# Designing a minibinder against a Pseudonocardiaceae COQ10 START domain protein

The binder covers a surface where hydrophobic helix and loop residues lie among many arginines, with a stretch of strand alongside. This surface belongs to a coenzyme Q-binding protein COQ10 START domain-containing protein from Pseudonocardiaceae, and the binder is a 94-residue, three-helix minibinder. All structures and binding outcomes here are computed, not measured.

Target sequence: MTGARYRFRSSWLLPGTVPERVFDVVTDLAGYPKWWSDVRAVRRVDDDTAELVCRSRLPFRIVVRMHRDHQDERTGLMRVRLSGDLDGTLAGAVRAAGAGTLLEITQDVQARKELLRRFDTVARPLFRANHALMMRRGHRGLSAYLA

Starting binder: EERNFDEEELRALDEVERRIEEIYLQFAEFASELGIPEEEFEEKFEEEFKEILARASERFPNNNEDTLENYLRILNAILEAMRELREEFRRRHR

Predicted starting complex, target first:
């Protein structure tokens, strides 16, 4: 079995802030625990690579290494490659939206953690629900951080 | 491939969140009964969580419907499996 593949798209409206500020915060991987409670720890590996430990309310953790693949402040586009408990890509795009900013997030990952692969009938719906909740908390946390 | 929840499913996500929070609280109580500090929770409780998922999956051997009702049934199966495991632990340490 090749592990479960997931594709997610999220749109975070961030009122009252400019795209440049959102871009700076989102591309600062070491700062994630300051605003995204599910990101419990970040360890810098080098200038383009960090290891993140993520945990929601469930008693297991997801450890991923993020390698910065593309980051262009002028276009507002960013992309990281994920490896570890999740393999794949995470991409972001910021753009102005009225008096605020729209952050669009695309994730294309495979879950490699045995727990998520082995008990697929139960784990897939649980992972999807947990991911949606993590993203909702991230959106709320970033909004509060930028306010 | 998995899809994002649609708008109707987002309202129902509040019910799913309450159930997951209930699961978390039950895990925290179980960890306390086992003497596991909160900071070691993820590391030391993962094997029990695997056992809970194994028991829950036996109740749903081939159900892949992507509906709120099915999600809630799965979360309830996880809660029941956890209650069974906690009772077995209490009996062993009476």
């Amino acid at each position: 079995m090749t592990g479960a593949r997931y594709r997610f798209r999220s749109s975070w409206l961030l009122p009252g802030t400019v795209p440049e500020r959102v871009f700076d915060v989102v591309t600062d991987l070491a700062g994630y625990p300051k605003w995204w409670s599910d990101v419990r720890a970040v360890r810098r590996v080098d200038d383009d690579t960090a290891e993140l430990v993520c945990r929601s309310r469930l008693p297991f953790r997801i450890v991923v290494r993020m390698h910065r693949d593309h980051q262009d402040e002028r276009t507002g586009l960013m992309r990281v490659r994920l490896s570890g408990d999740l393999d794949g890509t995470l991409a972001g795009a910021v753009r102005a939206a009225g008096a605020g900013t729209l952050l669009e997030i695309t994730q294309d990952v495979q879950a490699r953690k045995e727990l998520l692969r082995r008990f697929d009938t139960v784990a897939r719906p649980l992972f999807r629900a947990n991911h949606a909740l993590m993203m909702r908390r991230g959106h709320r946390g970033l909004s509060a951080y930028l306010a | 491939e998995e899809r994002n929840f649609d708008e109707e499913e987002l309202r129902a996500l509040d019910e799913v969140e309450r159930r997951i929070e209930e699961i978390y609280l039950q895990f925290a109580e179980f960890a306390s009964e086992l003497g596991i500090p909160e900071e070691e929770f993820e590391e030391k409780f993962e094997e029990e969580f695997k056992e809970i998922l194994a028991r829950a999956s036996e109740r749903f051997p081939n159900n892949n419907e992507d509906t709120l009702e099915n999600y809630l049934r799965i979360l309830n199966a996880i809660l029941e499996a956890m209650r069974e495991l906690r009772e077995e632990f209490r009996r062993r340490h009476r």

Each step changes the best design so far and is compared with it.

## E1N

What does E1N do at the binder's N-terminus? Predicted binding is unchanged. The glutamate lies against target R7, while asparagine finds no lasting partner, so the original contact seems to contribute little. The starting design stays.

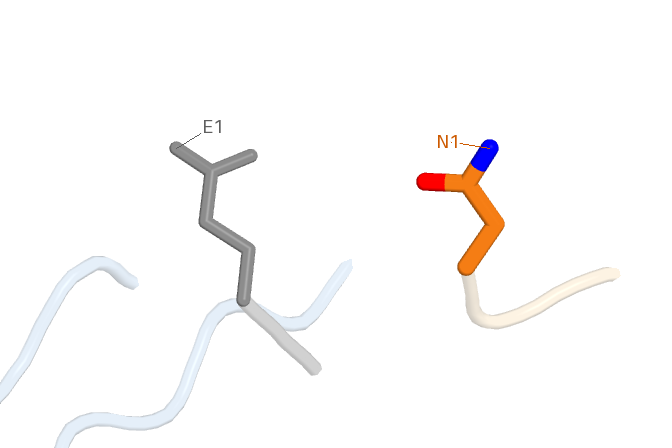
E1N, with the old binder laid onto the new pose and no target residue near enough to draw; close-ups show old side chains in gray, new ones in orange and target residues in blue. Throughout, dashed lines are the polar contacts of just the one model drawn; a bond that most other predictions lack is treated as absent in the text.

## K50A/Y71D

How does the binder respond to K50A in helix 2 with Y71D in helix 3? It ranks about the same, and the pair is set aside. Alanine gives up the salt bridge to target E114 and only grazes L115 and F119. Aspartate still meets target P125 and replaces tyrosine's hydrogen bond to R128 with a salt bridge. A loss and a gain may cancel, or both may be minor.

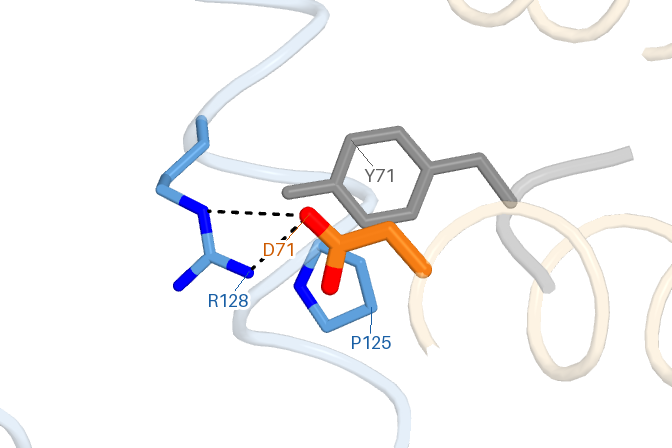
Y71D with target P125 and R128.

## I20L

Does I20L in helix 1 matter? The modelled interaction is about as strong as before. Isoleucine brushes target R57, L58, A129 and L133, and leucine brushes L126, N130 and L133. Neither isomer fits closely, which may explain the tie. I20 remains.

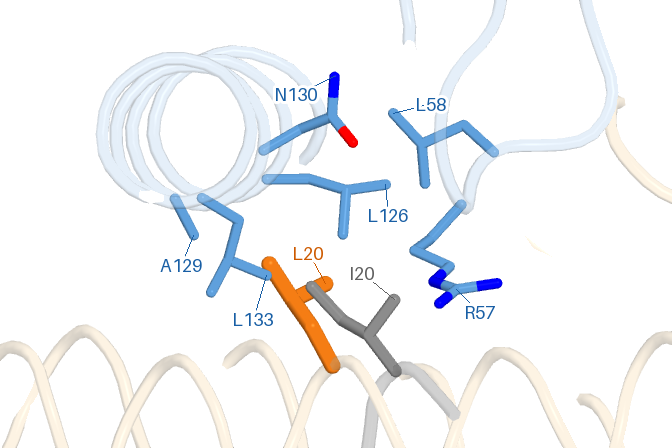
I20L with target R57, L58, L126, A129, N130 and L133.

## N63E/D66N

What comes of N63E/D66N, in the loop between helices 2 and 3? Predicted binding is improved, making this the best design so far. Position 63 only skims target T121 in either form, and position 66 trades a salt bridge with target R128 for a hydrogen bond. Elsewhere, binder I20 settles against target R57, and binder E46 against L115. These contacts do not clearly explain the gain, and neither change can be credited alone.

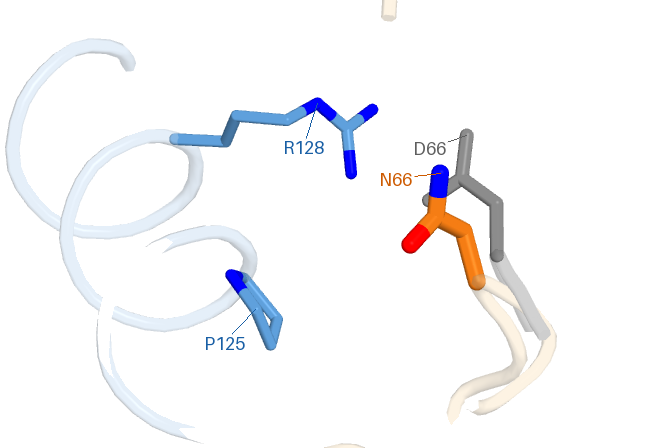
D66N with target P125 and R128.

## Y24E

What is the effect of Y24E in helix 1? The design holds its rank. Glutamate keeps tyrosine's contact with target R57 and adds a salt bridge to it, but binder K50 loses its bridge to target E114. An extra charge pair is apparently no guarantee of progress, and Y24 is retained.

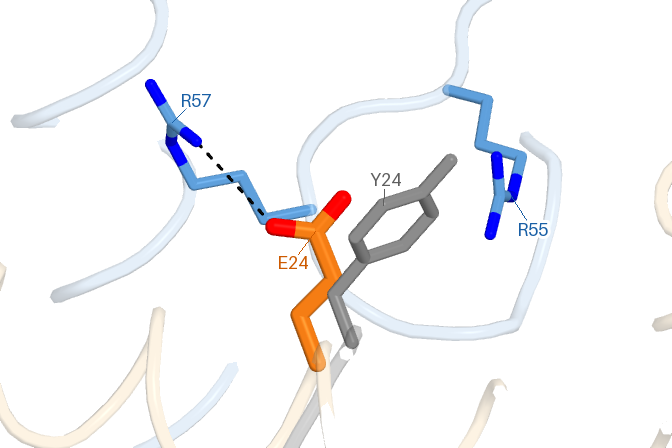
Y24E with target R55 and R57.

## D14E/E21H

How does D14E/E21H fare in helix 1? It underperforms in silico and is dropped. The longer acid at 14 preserves the salt bridge to target R136, whereas histidine at 21 loses the bridge to target R57 and hardly reaches it. Removing a negative charge beside that arginine is a plausible cause, though the changes are not tested separately.

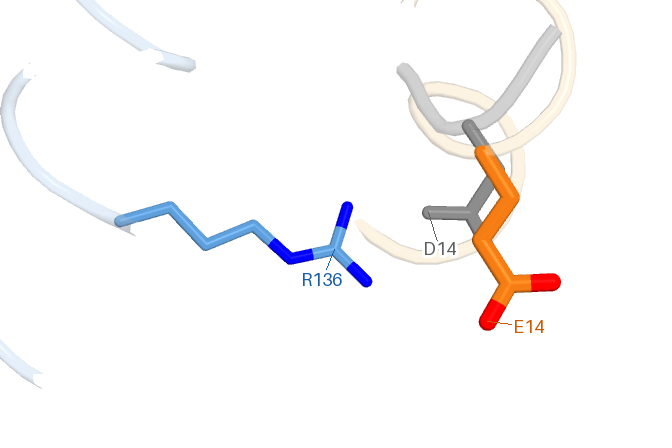
D14E with target R136.

## E1V

What happens with E1V at the N-terminus? The modelled interaction gets weaker, so E1 stays. Glutamate only grazes target R7 in this background, and valine makes no stable contact. Binder L13, I20 and E46 lose contacts with target R136, R57 and L115, respectively. Since asparagine also lacks a partner yet costs nothing, the local contacts leave this decline unexplained.

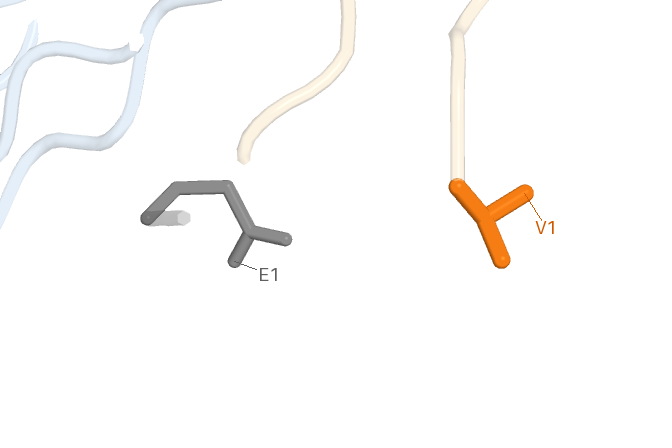
E1V, with the old binder laid onto the new pose and no target residue near enough to draw.

## L13F

Does L13F in helix 1 shift the ranking? It ranks about level and is not adopted. Phenylalanine covers the same target residues as leucine: A132, L133 and R136. The site seems to have room for a ring without rewarding the extra bulk.

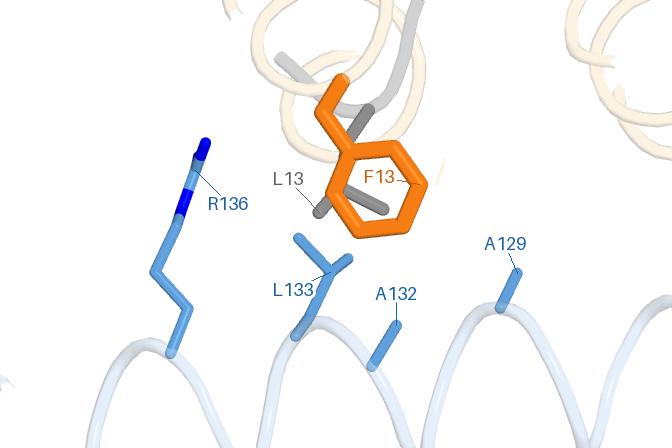
L13F with target A129, A132, L133 and R136.

## E1F

What follows from E1F at the N-terminus? Predicted binding is greatly improved, and this becomes the best design so far. Where glutamate only brushed target R7, phenylalanine lies along the strand residues R7, F8 and R9. Binder E2 now reaches target F8, and binder E7 forms salt bridges with target R136 and R140, although L13 and E17 of the binder let go of R136.

A broad ring can rest against both an aromatic neighbor and arginine side chains. It probably anchors the terminus in a way that the smaller asparagine and valine cannot.

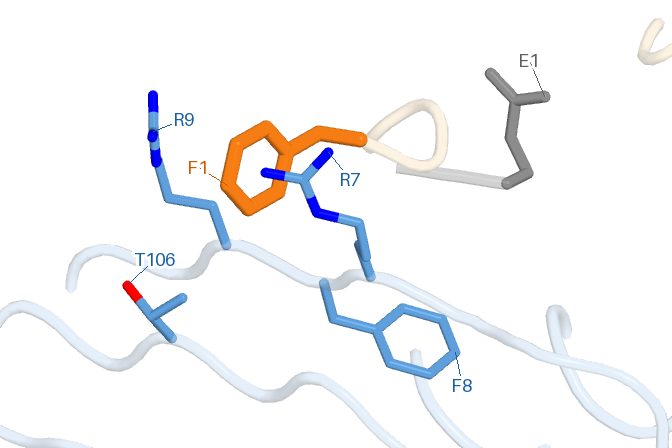
E1F with target R7, F8, R9 and T106, the old binder laid onto the new pose.

## E7Y/I78L

Where does E7Y in helix 1 with I78L in helix 3 leave the design? It ranks far lower, and both changes are discarded. Tyrosine loses the salt bridges to target R136 and R140 and finds nothing in their place. Leucine at 78 keeps target L126 but leaves V122. The lost charge pairs look like the larger cost, though this step cannot separate the two.

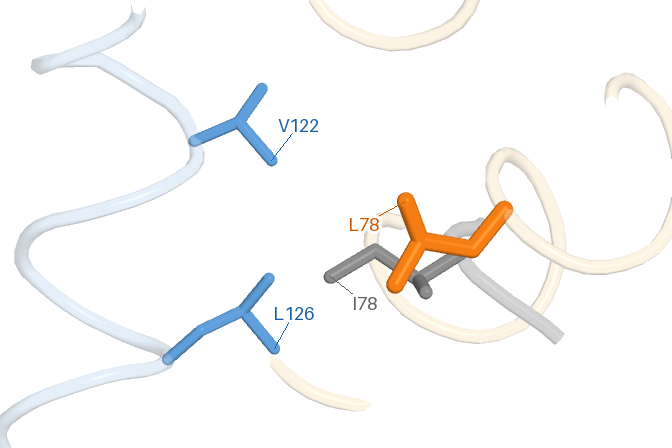
I78L with target V122 and L126.

## Y71I

What does Y71I do in helix 3? The modelled interaction gets much weaker, so Y71 stays. Tyrosine rests on target P125 and R128, while isoleucine touches P125 and A129. Binder E7 also loses its salt bridges. Aspartate, tolerated earlier alongside K50A, did engage target R128, which suggests that holding this arginine matters more than having a ring.

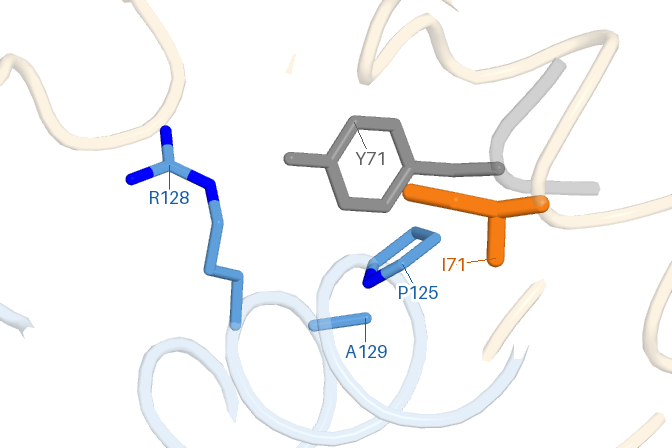
Y71I with target P125, R128 and A129.

## F49K/A56M

How does F49K/A56M in helix 2 compare? It underperforms badly in silico and is not kept. Binder F49 sits against target P59, F60 and L126, and binder A56 against V122, but neither replacement keeps a consistent contact. Lysine is a poor match for a hydrophobic patch on an arginine-rich face, and methionine may be too large for alanine's place. Either could be responsible.

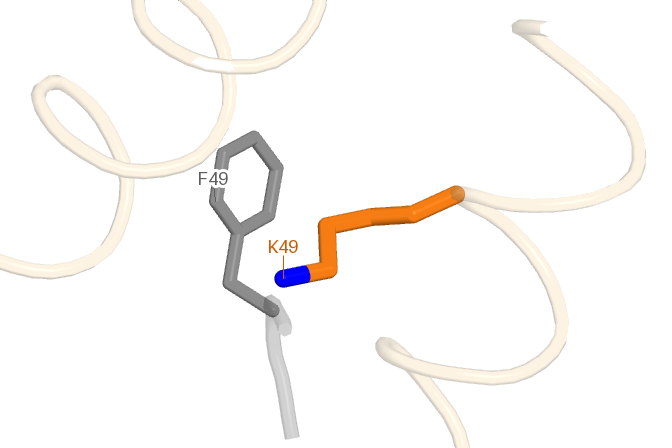
F49K, with the old binder laid onto the new pose and no target residue near enough to draw.

## E7L

What is the result of E7L in helix 1? Predicted binding is sharply reduced, and E7 is retained. Leucine cannot pair with target R136 and R140 and makes no lasting contact, while binder F1 and E2 slip off target F8. This single change supports the reading of E7Y: the acid appears to help hold the whole N-terminal region in place.

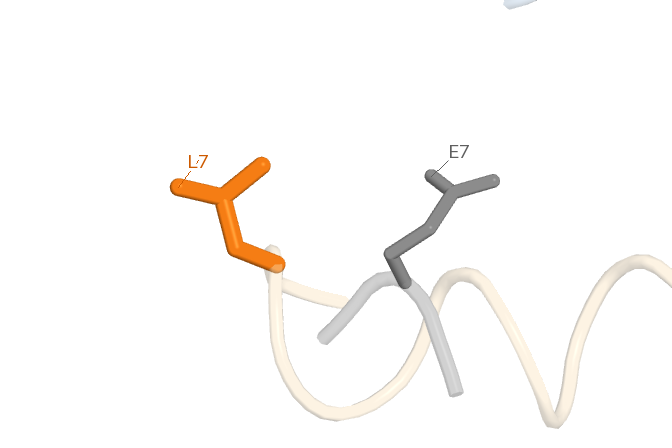
E7L, with the old binder laid onto the new pose and no target residue near enough to draw.

## I20W/Y71I

What happens when I20W in helix 1 is combined with Y71I? The design ranks much lower and is set aside. Isoleucine at 20 touches only target L58. Tryptophan spreads across target R57, L58, L126, A129 and N130 and hydrogen-bonds to the R57 backbone. However, position 71 again leaves target R128, and binder E7 again loses its bridges. Y71I is very costly alone, so tryptophan's own effect is unknown, except that it does not rescue the design.

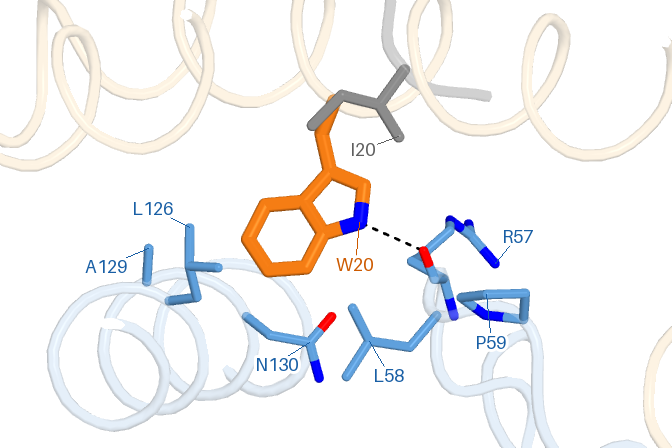
I20W with target R57, L58, P59, L126, A129 and N130.

## L13I

Does L13I in helix 1 make a difference? Predicted binding is greatly reduced, so L13 remains. Leucine nestles against target A129 and L133, whereas isoleucine only skims L133. Binder F1 also leaves the target strand and meets A132 instead. Phenylalanine was tolerated at 13 in an earlier background, so the likely problem is shape: isoleucine branches close to the backbone and may not reach the surface as well.

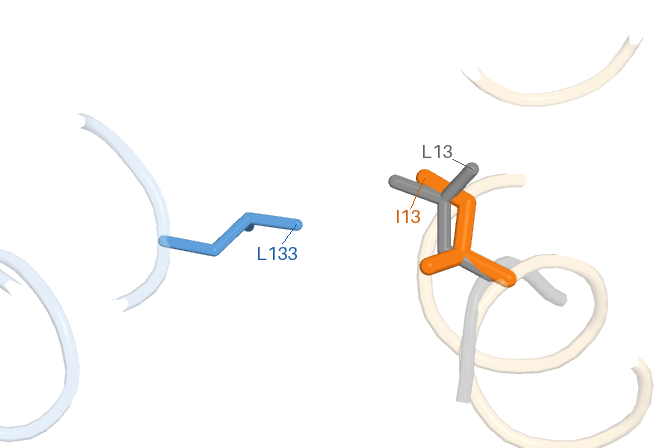
L13I with target L133, the old binder laid onto the new pose.

## F49V

How does the binder take F49V in helix 2? Predicted binding is essentially unchanged, and F49 stays. Valine keeps target P59, gives up target F60 and L126, and picks up L115. A smaller hydrophobic residue seems sufficient here, consistent with lysine's charge being a possible problem in F49K/A56M.

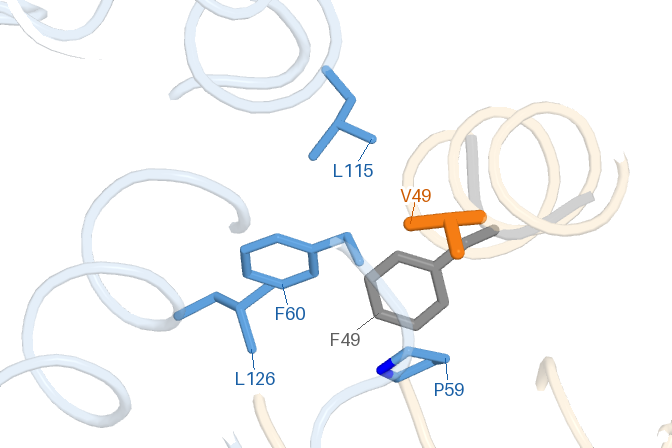
F49V with target P59, F60, L115 and L126.

## E17I

What does E17I do in helix 1? It performs about equally in silico and is not carried forward. Isoleucine keeps glutamate's contacts with target R57 and L58 but loses L133, the hydrogen bond to S56 and the salt bridge to R137. Those polar links appear dispensable, or are offset by hydrophobic contact with the target loop.

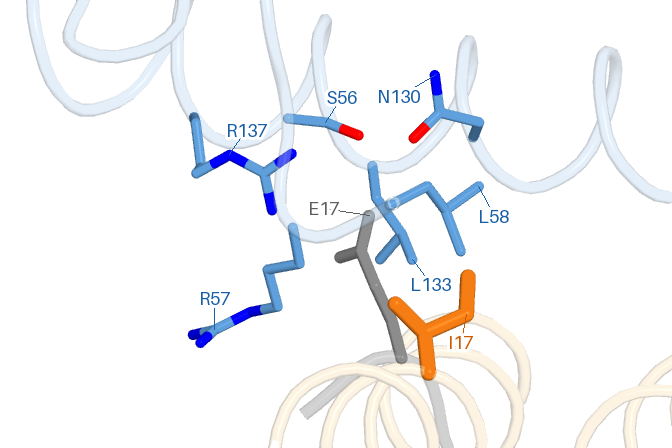
E17I with target S56, R57, L58, N130, L133 and R137.

## The final design

The best design overall carries E1F/N63E/D66N. It ranks far higher than the start, and its interface is predicted with confidence.

Final binder: FERNFDEEELRALDEVERRIEEIYLQFAEFASELGIPEEEFEEKFEEEFKEILARASERFPNENENTLENYLRILNAILEAMRELREEFRRRHR

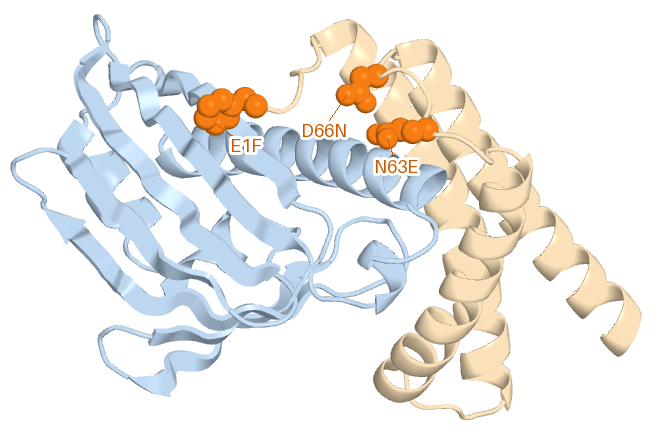
The final complex, with the target in pale blue, the binder in pale orange and side chains that differ from the start as orange spheres.

## What this target wants from a binder

The predictions favor an aromatic ring at binder position 1, against target R7, F8 and R9, and an acid at 7, facing target R136 and R140. At 13 they favor leucine near target L133, with phenylalanine tolerated in an earlier background. Position 71 does best with a side chain that engages target R128, as tyrosine does. The loop pair E63 and N66 is favored as a unit, and an acid at 21 beside target R57 is probably worth keeping.

Binder F49, L53, I74 and I78 form a hydrophobic face over target P59, L115, F119, V122 and L126, although only 49 is tested alone, where valine also serves. Positions 17, 20 and 24 show some latitude.

The predictions argue against valine at 1, uncharged bulk at 7, isoleucine at 13 or 71, and the F49K/A56M pair. They also suggest caution with swaps that look conservative, since reshaping one side chain can disturb contacts well away from it.